A methionine lies at the heart of the site considered here, on a helix of the lactose-specific EIIA component of the PTS system from Erysipelotrichaceae. Histidines precede it along the helix, aliphatic residues follow it, and another helix and a loop lie nearby. The binder is a nanobody, and each design is made from the best one so far, called the working design. Structures and binding effects alike are computed, not measured, and may be mistaken.

Target sequence: MLAFSMIAYSGEAADYYMQALHARNENNNSKIEELLKKGDESLHKAHTQQMDLIVKEANADDVPYSLVMVHAQDHLMNAIIIKNLVVELLHVYEYVDKTNHHD

Starting nanobody: QVQLQESGGGLVQAGGSLRLSCAASGITDNNYVMAWYRQTPGKQRERIAIINFYGFTDYVDSVKGRFTISRDDAKNTMYLQMNSLIPEDTAVYYCNLIALYRGRLGNFWGRGTQVTVSS

Co-folded model of the target and the binder:
């Protein structure tokens, strides 16, 4: 089902982004880049399914809302927010590293 | 009422470029999905590019790397930049908009614009 696939890919993306943040503690920049890329790939799949659903709904007459589909949309929004926060937190860690280097 | 106005079609030499525009009127918010379709005689209309409310895009394989969909929400306008055109790109190109309209999900189409790629 499209809703469950959206939930799965969105959760996968969020997990990859959180792993990238944790990999900061290992000072492994190539691992951070790899995990961000995997997050982006999973988020791409979630976005593709969301767009296909909107097109499908628009082509159907009077499709009722589903709580599962609302939940799937919530998971996509959460993954987008998590990506944005992880990127900003990685930037903050870079700033802290530069400040500590000068001290 | 929602209306879509396509422009930018025409005749172009193989290897050339065109930029299609689709201006939308009658829309009161920017929460919509937009797409470009094309159709050759005797075939079904094919979606070739789509862009969602978040700005995420997707393409069919035959146009990846050559075509770019974009949107300018301030002008309520979507674009299709078509580069490295080949005769197989010859088709009528249709703008599609999916948006909330009067409390329901509306599905709107332009009239189409002809693109002809000569060898």

Numbering runs sequentially along each chain, without an antibody scheme. At the outset, the nanobody's CDR2 residues Ile50, Asn52 and Phe56 surround that methionine, target Met51, while Tyr54 of the same loop reaches the neighboring helix. CDR1 meets target Ile54, CDR3 covers the stretch from there to Asn59, and framework Arg47 forms a salt bridge with target Asp52.

The first design, Thr57 to Val with Asp58 to Gly in CDR2, is predicted to weaken binding. Neither residue at position 57 makes a lasting contact. Asp58 only grazes target His44, Thr48 and Met51, and glycine grazes Met51 alone. Such faint contacts explain little, though glycine may loosen the nanobody's backbone.

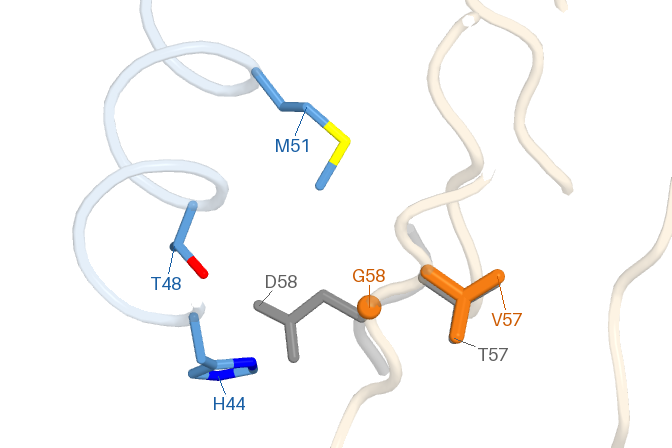
Asp58 to Gly and Thr57 to Val beside target His44, Thr48 and Met51, with old side chains in gray, new ones in orange and target residues in blue. Each close-up shows one of several predicted models, with close polar atoms joined by dashes; the text goes by what most predictions agree on, which may be fewer bonds.

With Val33 to Trp in CDR1 and Asn52 to Tyr in CDR2, predicted affinity is far lower. Val33 originally rests against target Ile54, while Asn52 hydrogen-bonds to target His47 and lies against Met51. The variant cannot be placed reliably on the target, so crowding by one or both large rings is only a plausible explanation.

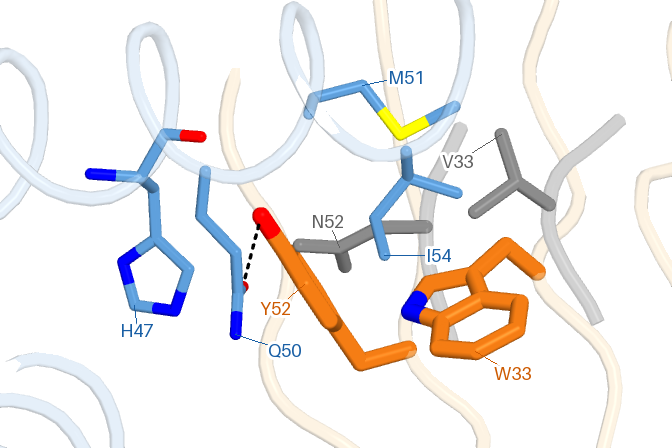
Asn52 to Tyr and Val33 to Trp, with target His47, Gln50, Met51 and Ile54.

Changing Tyr54 to Pro and Thr57 to Asp in CDR2 is predicted to diminish binding greatly. The tyrosine spans target His47, Met77 and Ile80 and hydrogen-bonds to Gln73, whereas Thr57 has no stable partner. No dependable arrangement emerges for the variant. Proline lacks the ring's reach and restricts the backbone, making it the likelier cause, although the new charge may contribute.

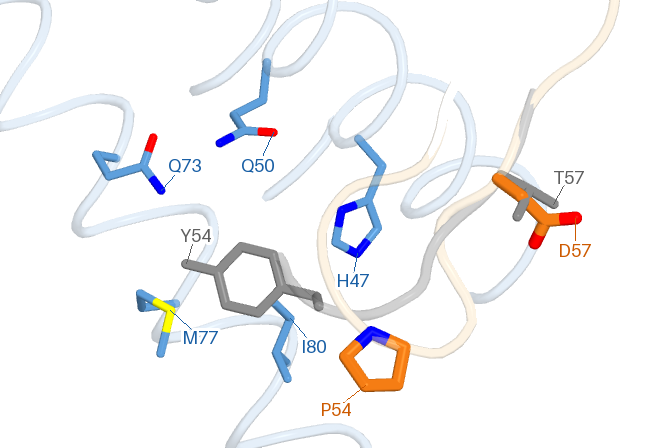
Tyr54 to Pro and Thr57 to Asp, overlaid on the earlier design's pose, with target His47, Gln50, Gln73, Met77 and Ile80.

Ile50 to Leu, combined with Thr57 to Val, is computed to be unfavorable. Ile50 sits against target Met51, and leucine's different branching might spoil that fit, but the new complex is too uncertain to show this. Val57 also appears in the unfavorable first design, so either CDR2 replacement could be responsible.

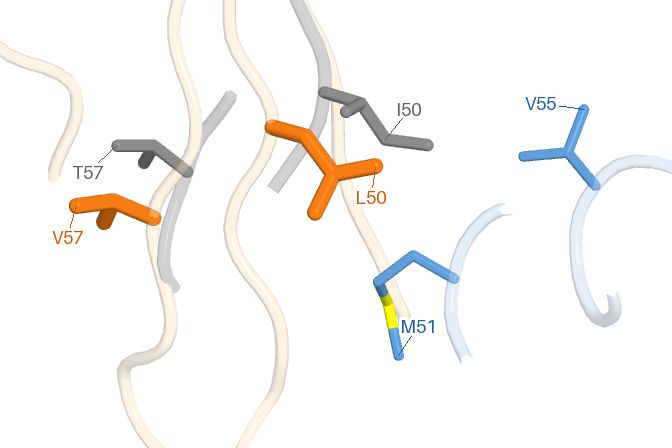
Ile50 to Leu and Thr57 to Val near target Met51 and Val55.

After Asp58 to Glu in CDR2 and Ile98 to Val in CDR3, predicted binding is essentially unchanged. The longer glutamate settles against target Thr48, while the shorter valine keeps target Ile54 and Ala58 but gives up Val55. Nanobody Tyr54 also picks up target Leu76. These small gains and losses may cancel, and the starting nanobody remains the working design.

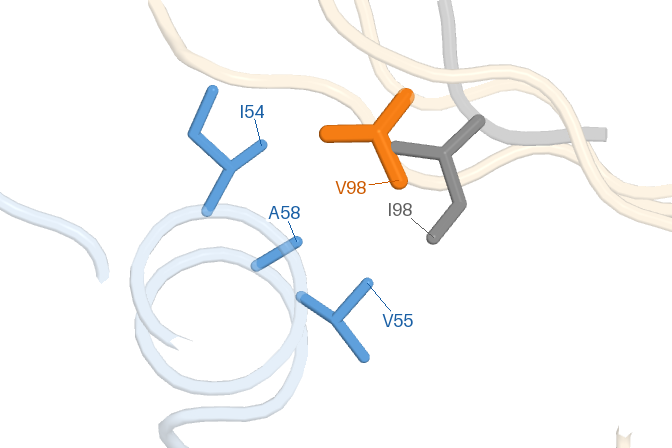
Ile98 to Val, with target Ile54, Val55 and Ala58.

The CDR3 replacements Leu105 to Lys and Asn107 to Pro leave predicted affinity about the same. Lysine gives up the leucine's contacts with target Glu57 and Ala58, and proline loses the hydrogen bond to target Asn59 and merely brushes Ala58. The nanobody's Arg47 salt bridge also disappears. New contacts from its Tyr54 and Leu100, to target Leu76 and Ile54 respectively, may compensate. Neither replacement is kept.

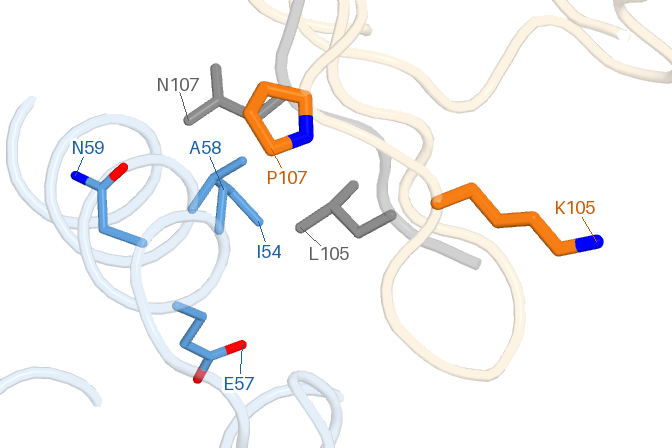
Asn107 to Pro and Leu105 to Lys beside target Ile54, Glu57, Ala58 and Asn59.

Changing Phe53 to Gln and Phe56 to Tyr in CDR2 is predicted to strengthen binding. Phe53 has no persistent contact, whereas glutamine, whose amide can both donate and accept, hydrogen-bonds to target Gln50 and Gln73. Tyr56 preserves the ring's packing against target His44, His47 and Met51 and adds a hydrogen bond to His44. Elsewhere, nanobody Tyr54 gains target Leu76, and nanobody Leu100 and Leu105 reach Tyr65 in the target's loop. Adding polar partners without sacrificing packing probably explains the gain, though the two effects cannot be separated. Both replacements enter the working design.

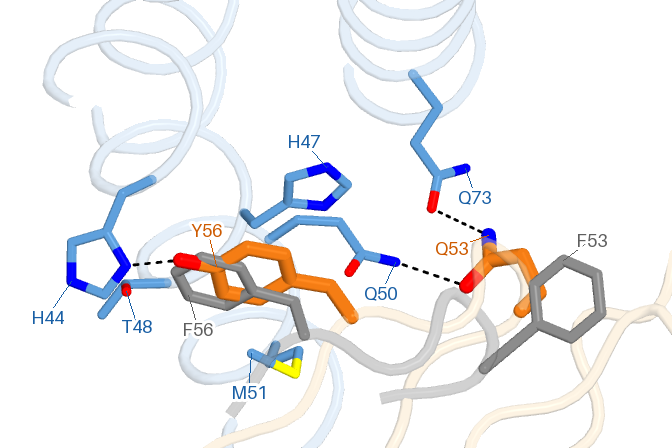
Phe56 to Tyr and Phe53 to Gln, with target His44, His47, Thr48, Gln50, Met51 and Gln73.

With Tyr56 to Leu in CDR2 and Asn107 to Phe in CDR3, predicted binding is sharply reduced. The pair removes the ring lying across the target's histidines and Met51, together with an asparagine that, in the working design, hydrogen-bonds to the backbone of target Ala58. Neither new side chain can form hydrogen bonds, which may matter, but the variant's position is too doubtful to assign contacts.

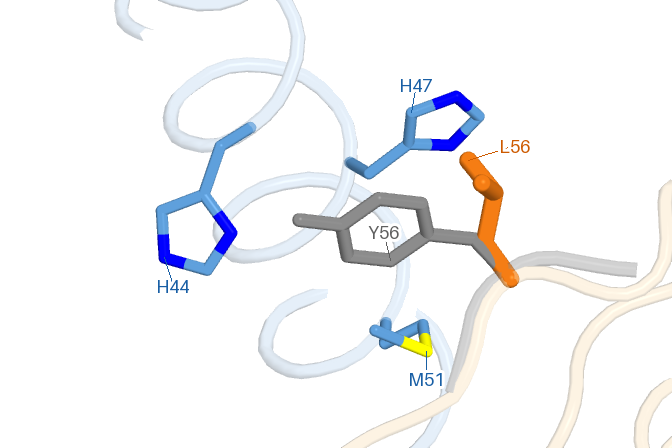
Tyr56 to Leu, superimposed on the earlier design's pose, with target His44, His47 and Met51.

Tyr54 to Phe in CDR2, together with Leu100 to Tyr in CDR3, is computed to be roughly neutral. Phenylalanine retains the contacts with target His47, Leu76, Met77 and Ile80, suggesting that the ring matters more here than the hydroxyl. Tyr100 only skims target Glu57 and Ser66, and nanobody positions 100 and 105 both lose their packing against target Tyr65. The working design stands.

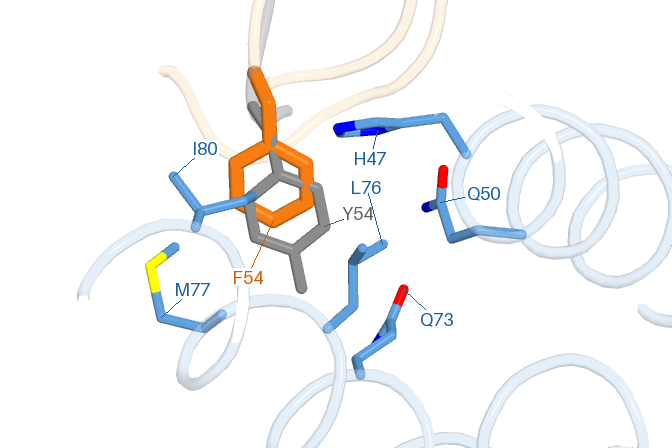
Tyr54 to Phe among target His47, Gln50, Gln73, Leu76, Met77 and Ile80.

The design carrying Val33 to Glu and Tyr56 to Val is predicted to weaken binding substantially. It puts a charge where CDR1 meets the hydrophobic target Ile54, and a short branched side chain where the CDR2 ring covers target His44, His47 and Met51. Either could be costly, and without a trustworthy model of the complex the cause stays open.

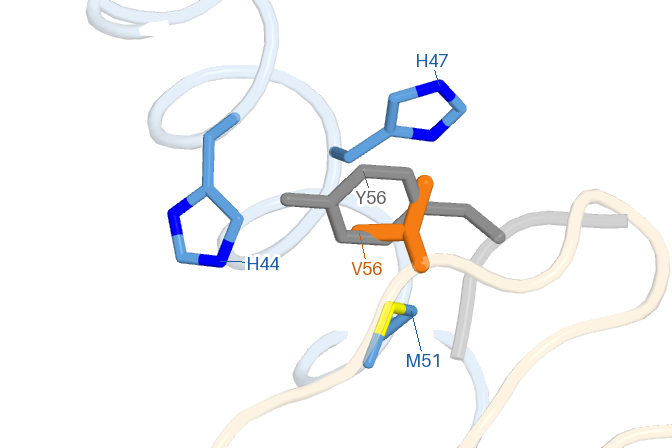
Tyr56 to Val, with target His44, His47 and Met51.

Asp58 to His in CDR2 and Gly103 to Ser in CDR3 make little difference to predicted binding. Both positions stay at the margin, histidine glancing off target Met51 and serine off target Pro64 and Tyr65. Nanobody Tyr56 loses its hydrogen bond and Leu100 its contact with target Tyr65, so neither interaction appears indispensable. The pair is not carried forward.

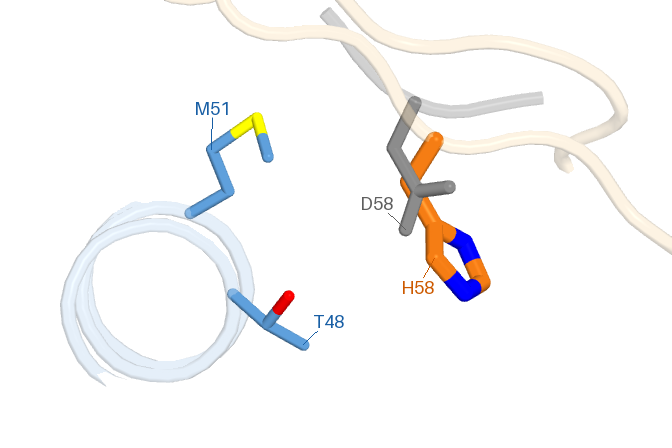
Asp58 to His near target Thr48 and Met51.

Tyr32 to Leu in CDR1, paired with Tyr54 to Trp in CDR2, is predicted to boost binding. Tyr32 has no regular partner, but leucine lies against target Tyr65. Tryptophan keeps target His47, Leu76 and Ile80, gives up Met77, and spreads over Gln50 and Gln73. The broad indole plausibly covers the surface between the helices more fully, while leucine adds a hydrophobic hold on the loop. Either or both may account for the gain, and both join the working design.

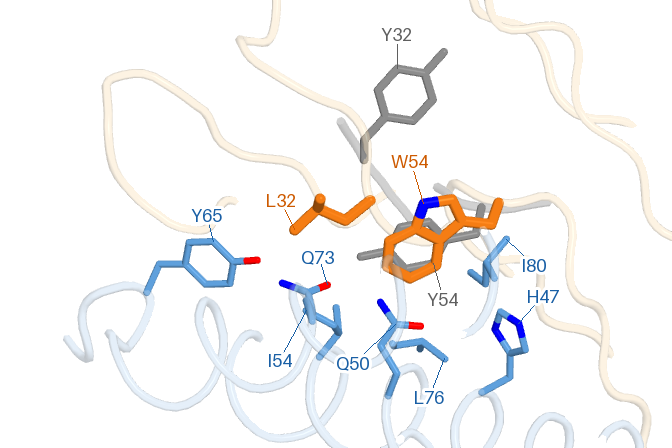
Tyr54 to Trp and Tyr32 to Leu, with target His47, Gln50, Ile54, Tyr65, Gln73, Leu76 and Ile80.

Trp54 to Asn in CDR2 with Leu100 to Ile in CDR3 is computed to be strongly unfavorable. Of the indole's target partners, the small polar asparagine retains only His47. Ile100 makes no lasting contact, nanobody Leu32 also loses target Tyr65, and Gln53 loses its bonds to the target's glutamines. A new backbone hydrogen bond from nanobody Thr57 to target His44 evidently does not compensate. The ring may help seat its neighbors, although Ile100 could share responsibility.

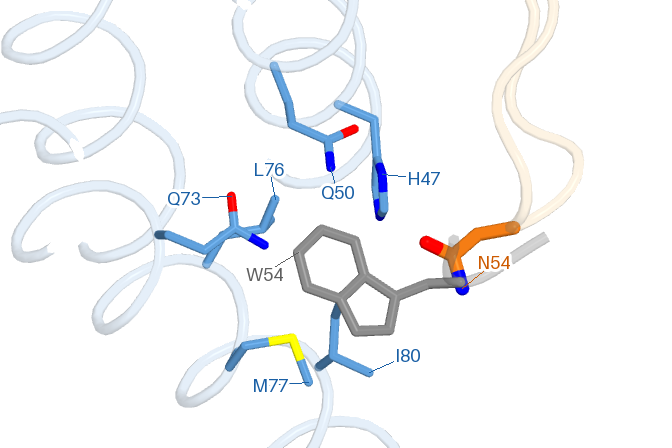
Trp54 to Asn among target His47, Gln50, Gln73, Leu76, Met77 and Ile80.

For Ile50 to Gly in CDR2 and Asn107 to Trp in CDR3, predicted affinity is lower. Tryptophan lies against target Val55, Ala58 and Asn59, hydrogen-bonding to Asn59 and the Ala58 backbone. Nanobody Asp58 gains target Met51, and nanobody Arg104 bonds to the backbone of target Asp62. Glycine, however, scarcely reaches the target's methionine, and the Arg47 salt bridge to target Asp52 is lost. Losing central packing may outweigh the additions around it.

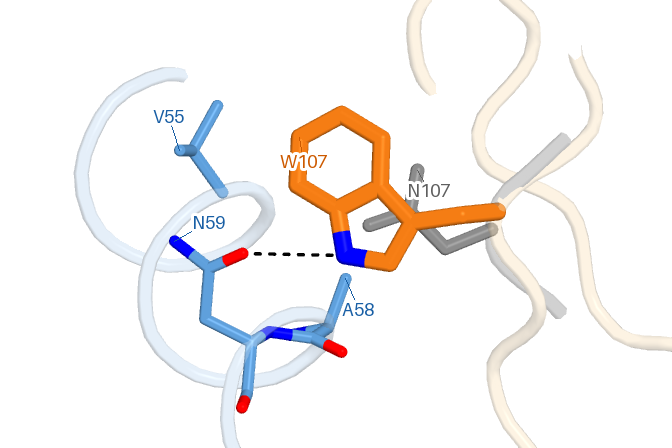
Asn107 to Trp beside target Val55, Ala58 and Asn59.

With Tyr56 to Thr in CDR2 and Leu100 to Arg in CDR3, predicted binding holds about level. Threonine gives up target His44 and Met51 but both touches and hydrogen-bonds to His47, while arginine preserves the contact with target Tyr65. A ring at position 56 is therefore not essential in this setting. The hydroxyl may distinguish threonine from leucine and valine, though those come with different accompanying replacements and an earlier working design. Neither replacement is adopted.

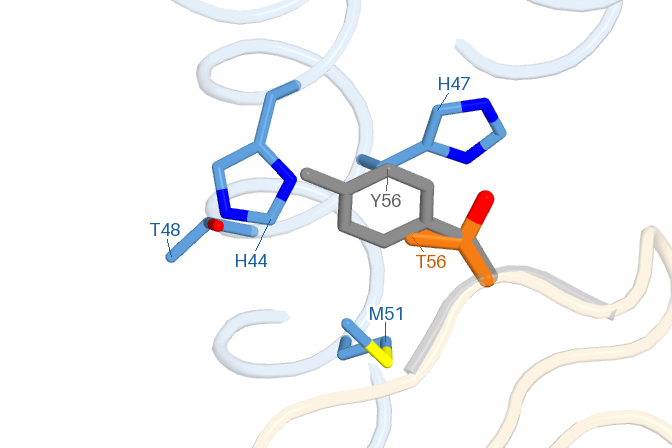
Tyr56 to Thr, with target His44, His47, Thr48 and Met51.

Changing Ile51 to Phe in CDR2 and Leu105 to Trp in CDR3 has no clear effect on predicted affinity. Nanobody position 51 only brushes target Met51 in either form. Tryptophan keeps target Glu57, Ala58 and Tyr65, adds Ile54 and Pro64, and hydrogen-bonds to the Val63 backbone. Meanwhile, nanobody Trp54 loses target His47 and nanobody Asn107 loses target Ala58, perhaps offsetting those additions. The working design is retained.

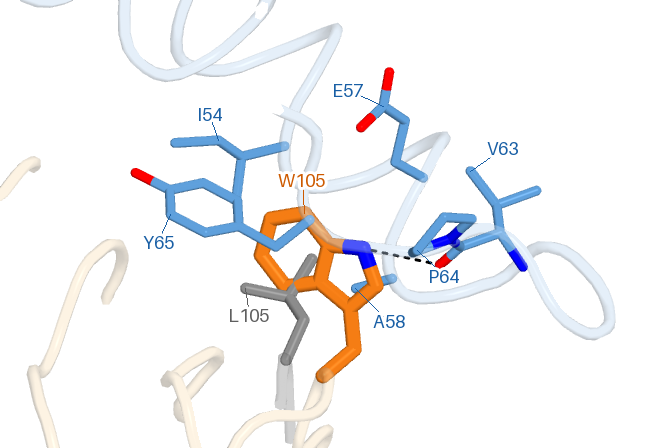
Leu105 to Trp among target Ile54, Glu57, Ala58, Val63, Pro64 and Tyr65.

The best design overall thus carries Tyr32 to Leu, Phe53 to Gln, Tyr54 to Trp and Phe56 to Tyr. Its predicted binding is much improved over the start, although its modelled interface is only moderately certain.

Final nanobody: QVQLQESGGGLVQAGGSLRLSCAASGITDNNLVMAWYRQTPGKQRERIAIINQWGYTDYVDSVKGRFTISRDDAKNTMYLQMNSLIPEDTAVYYCNLIALYRGRLGNFWGRGTQVTVSS

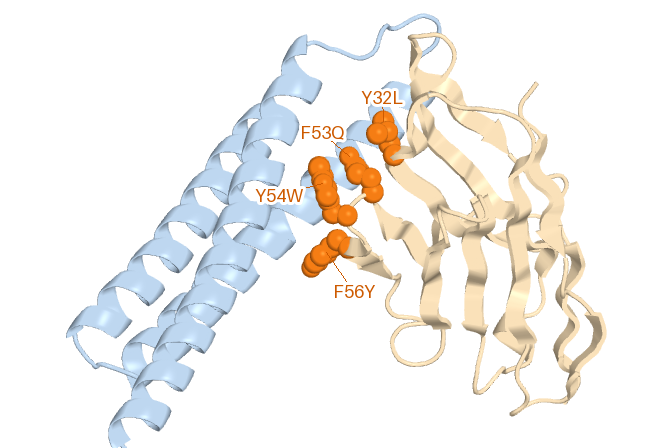
The whole final complex, with the target in pale blue, the nanobody in pale orange and the side chains that differ from the start as orange spheres.

Against this target, the predictions favor an interface centered on CDR2: a large aromatic residue at nanobody position 54 bridging the helices, glutamine at 53 facing target Gln50 and Gln73, and a side chain at 56 able to pack against and hydrogen-bond to a target histidine. They favor keeping Ile50 and Asn52 against target Met51 and the compact Val33 against target Ile54, with leucine at 32 reaching target Tyr65. CDR3 supplies largely hydrophobic cover and tolerates more variation, but extra contacts there do not reliably raise predicted affinity.

The predictions disfavor designs with proline or a small polar residue at nanobody position 54, bulk or charge at 33, a ring at 52 or 107, glycine or leucine at 50, an aliphatic residue at 56, or valine or aspartate at 57. Because every replacement is made in a pair, these preferences remain inferences about the individual positions.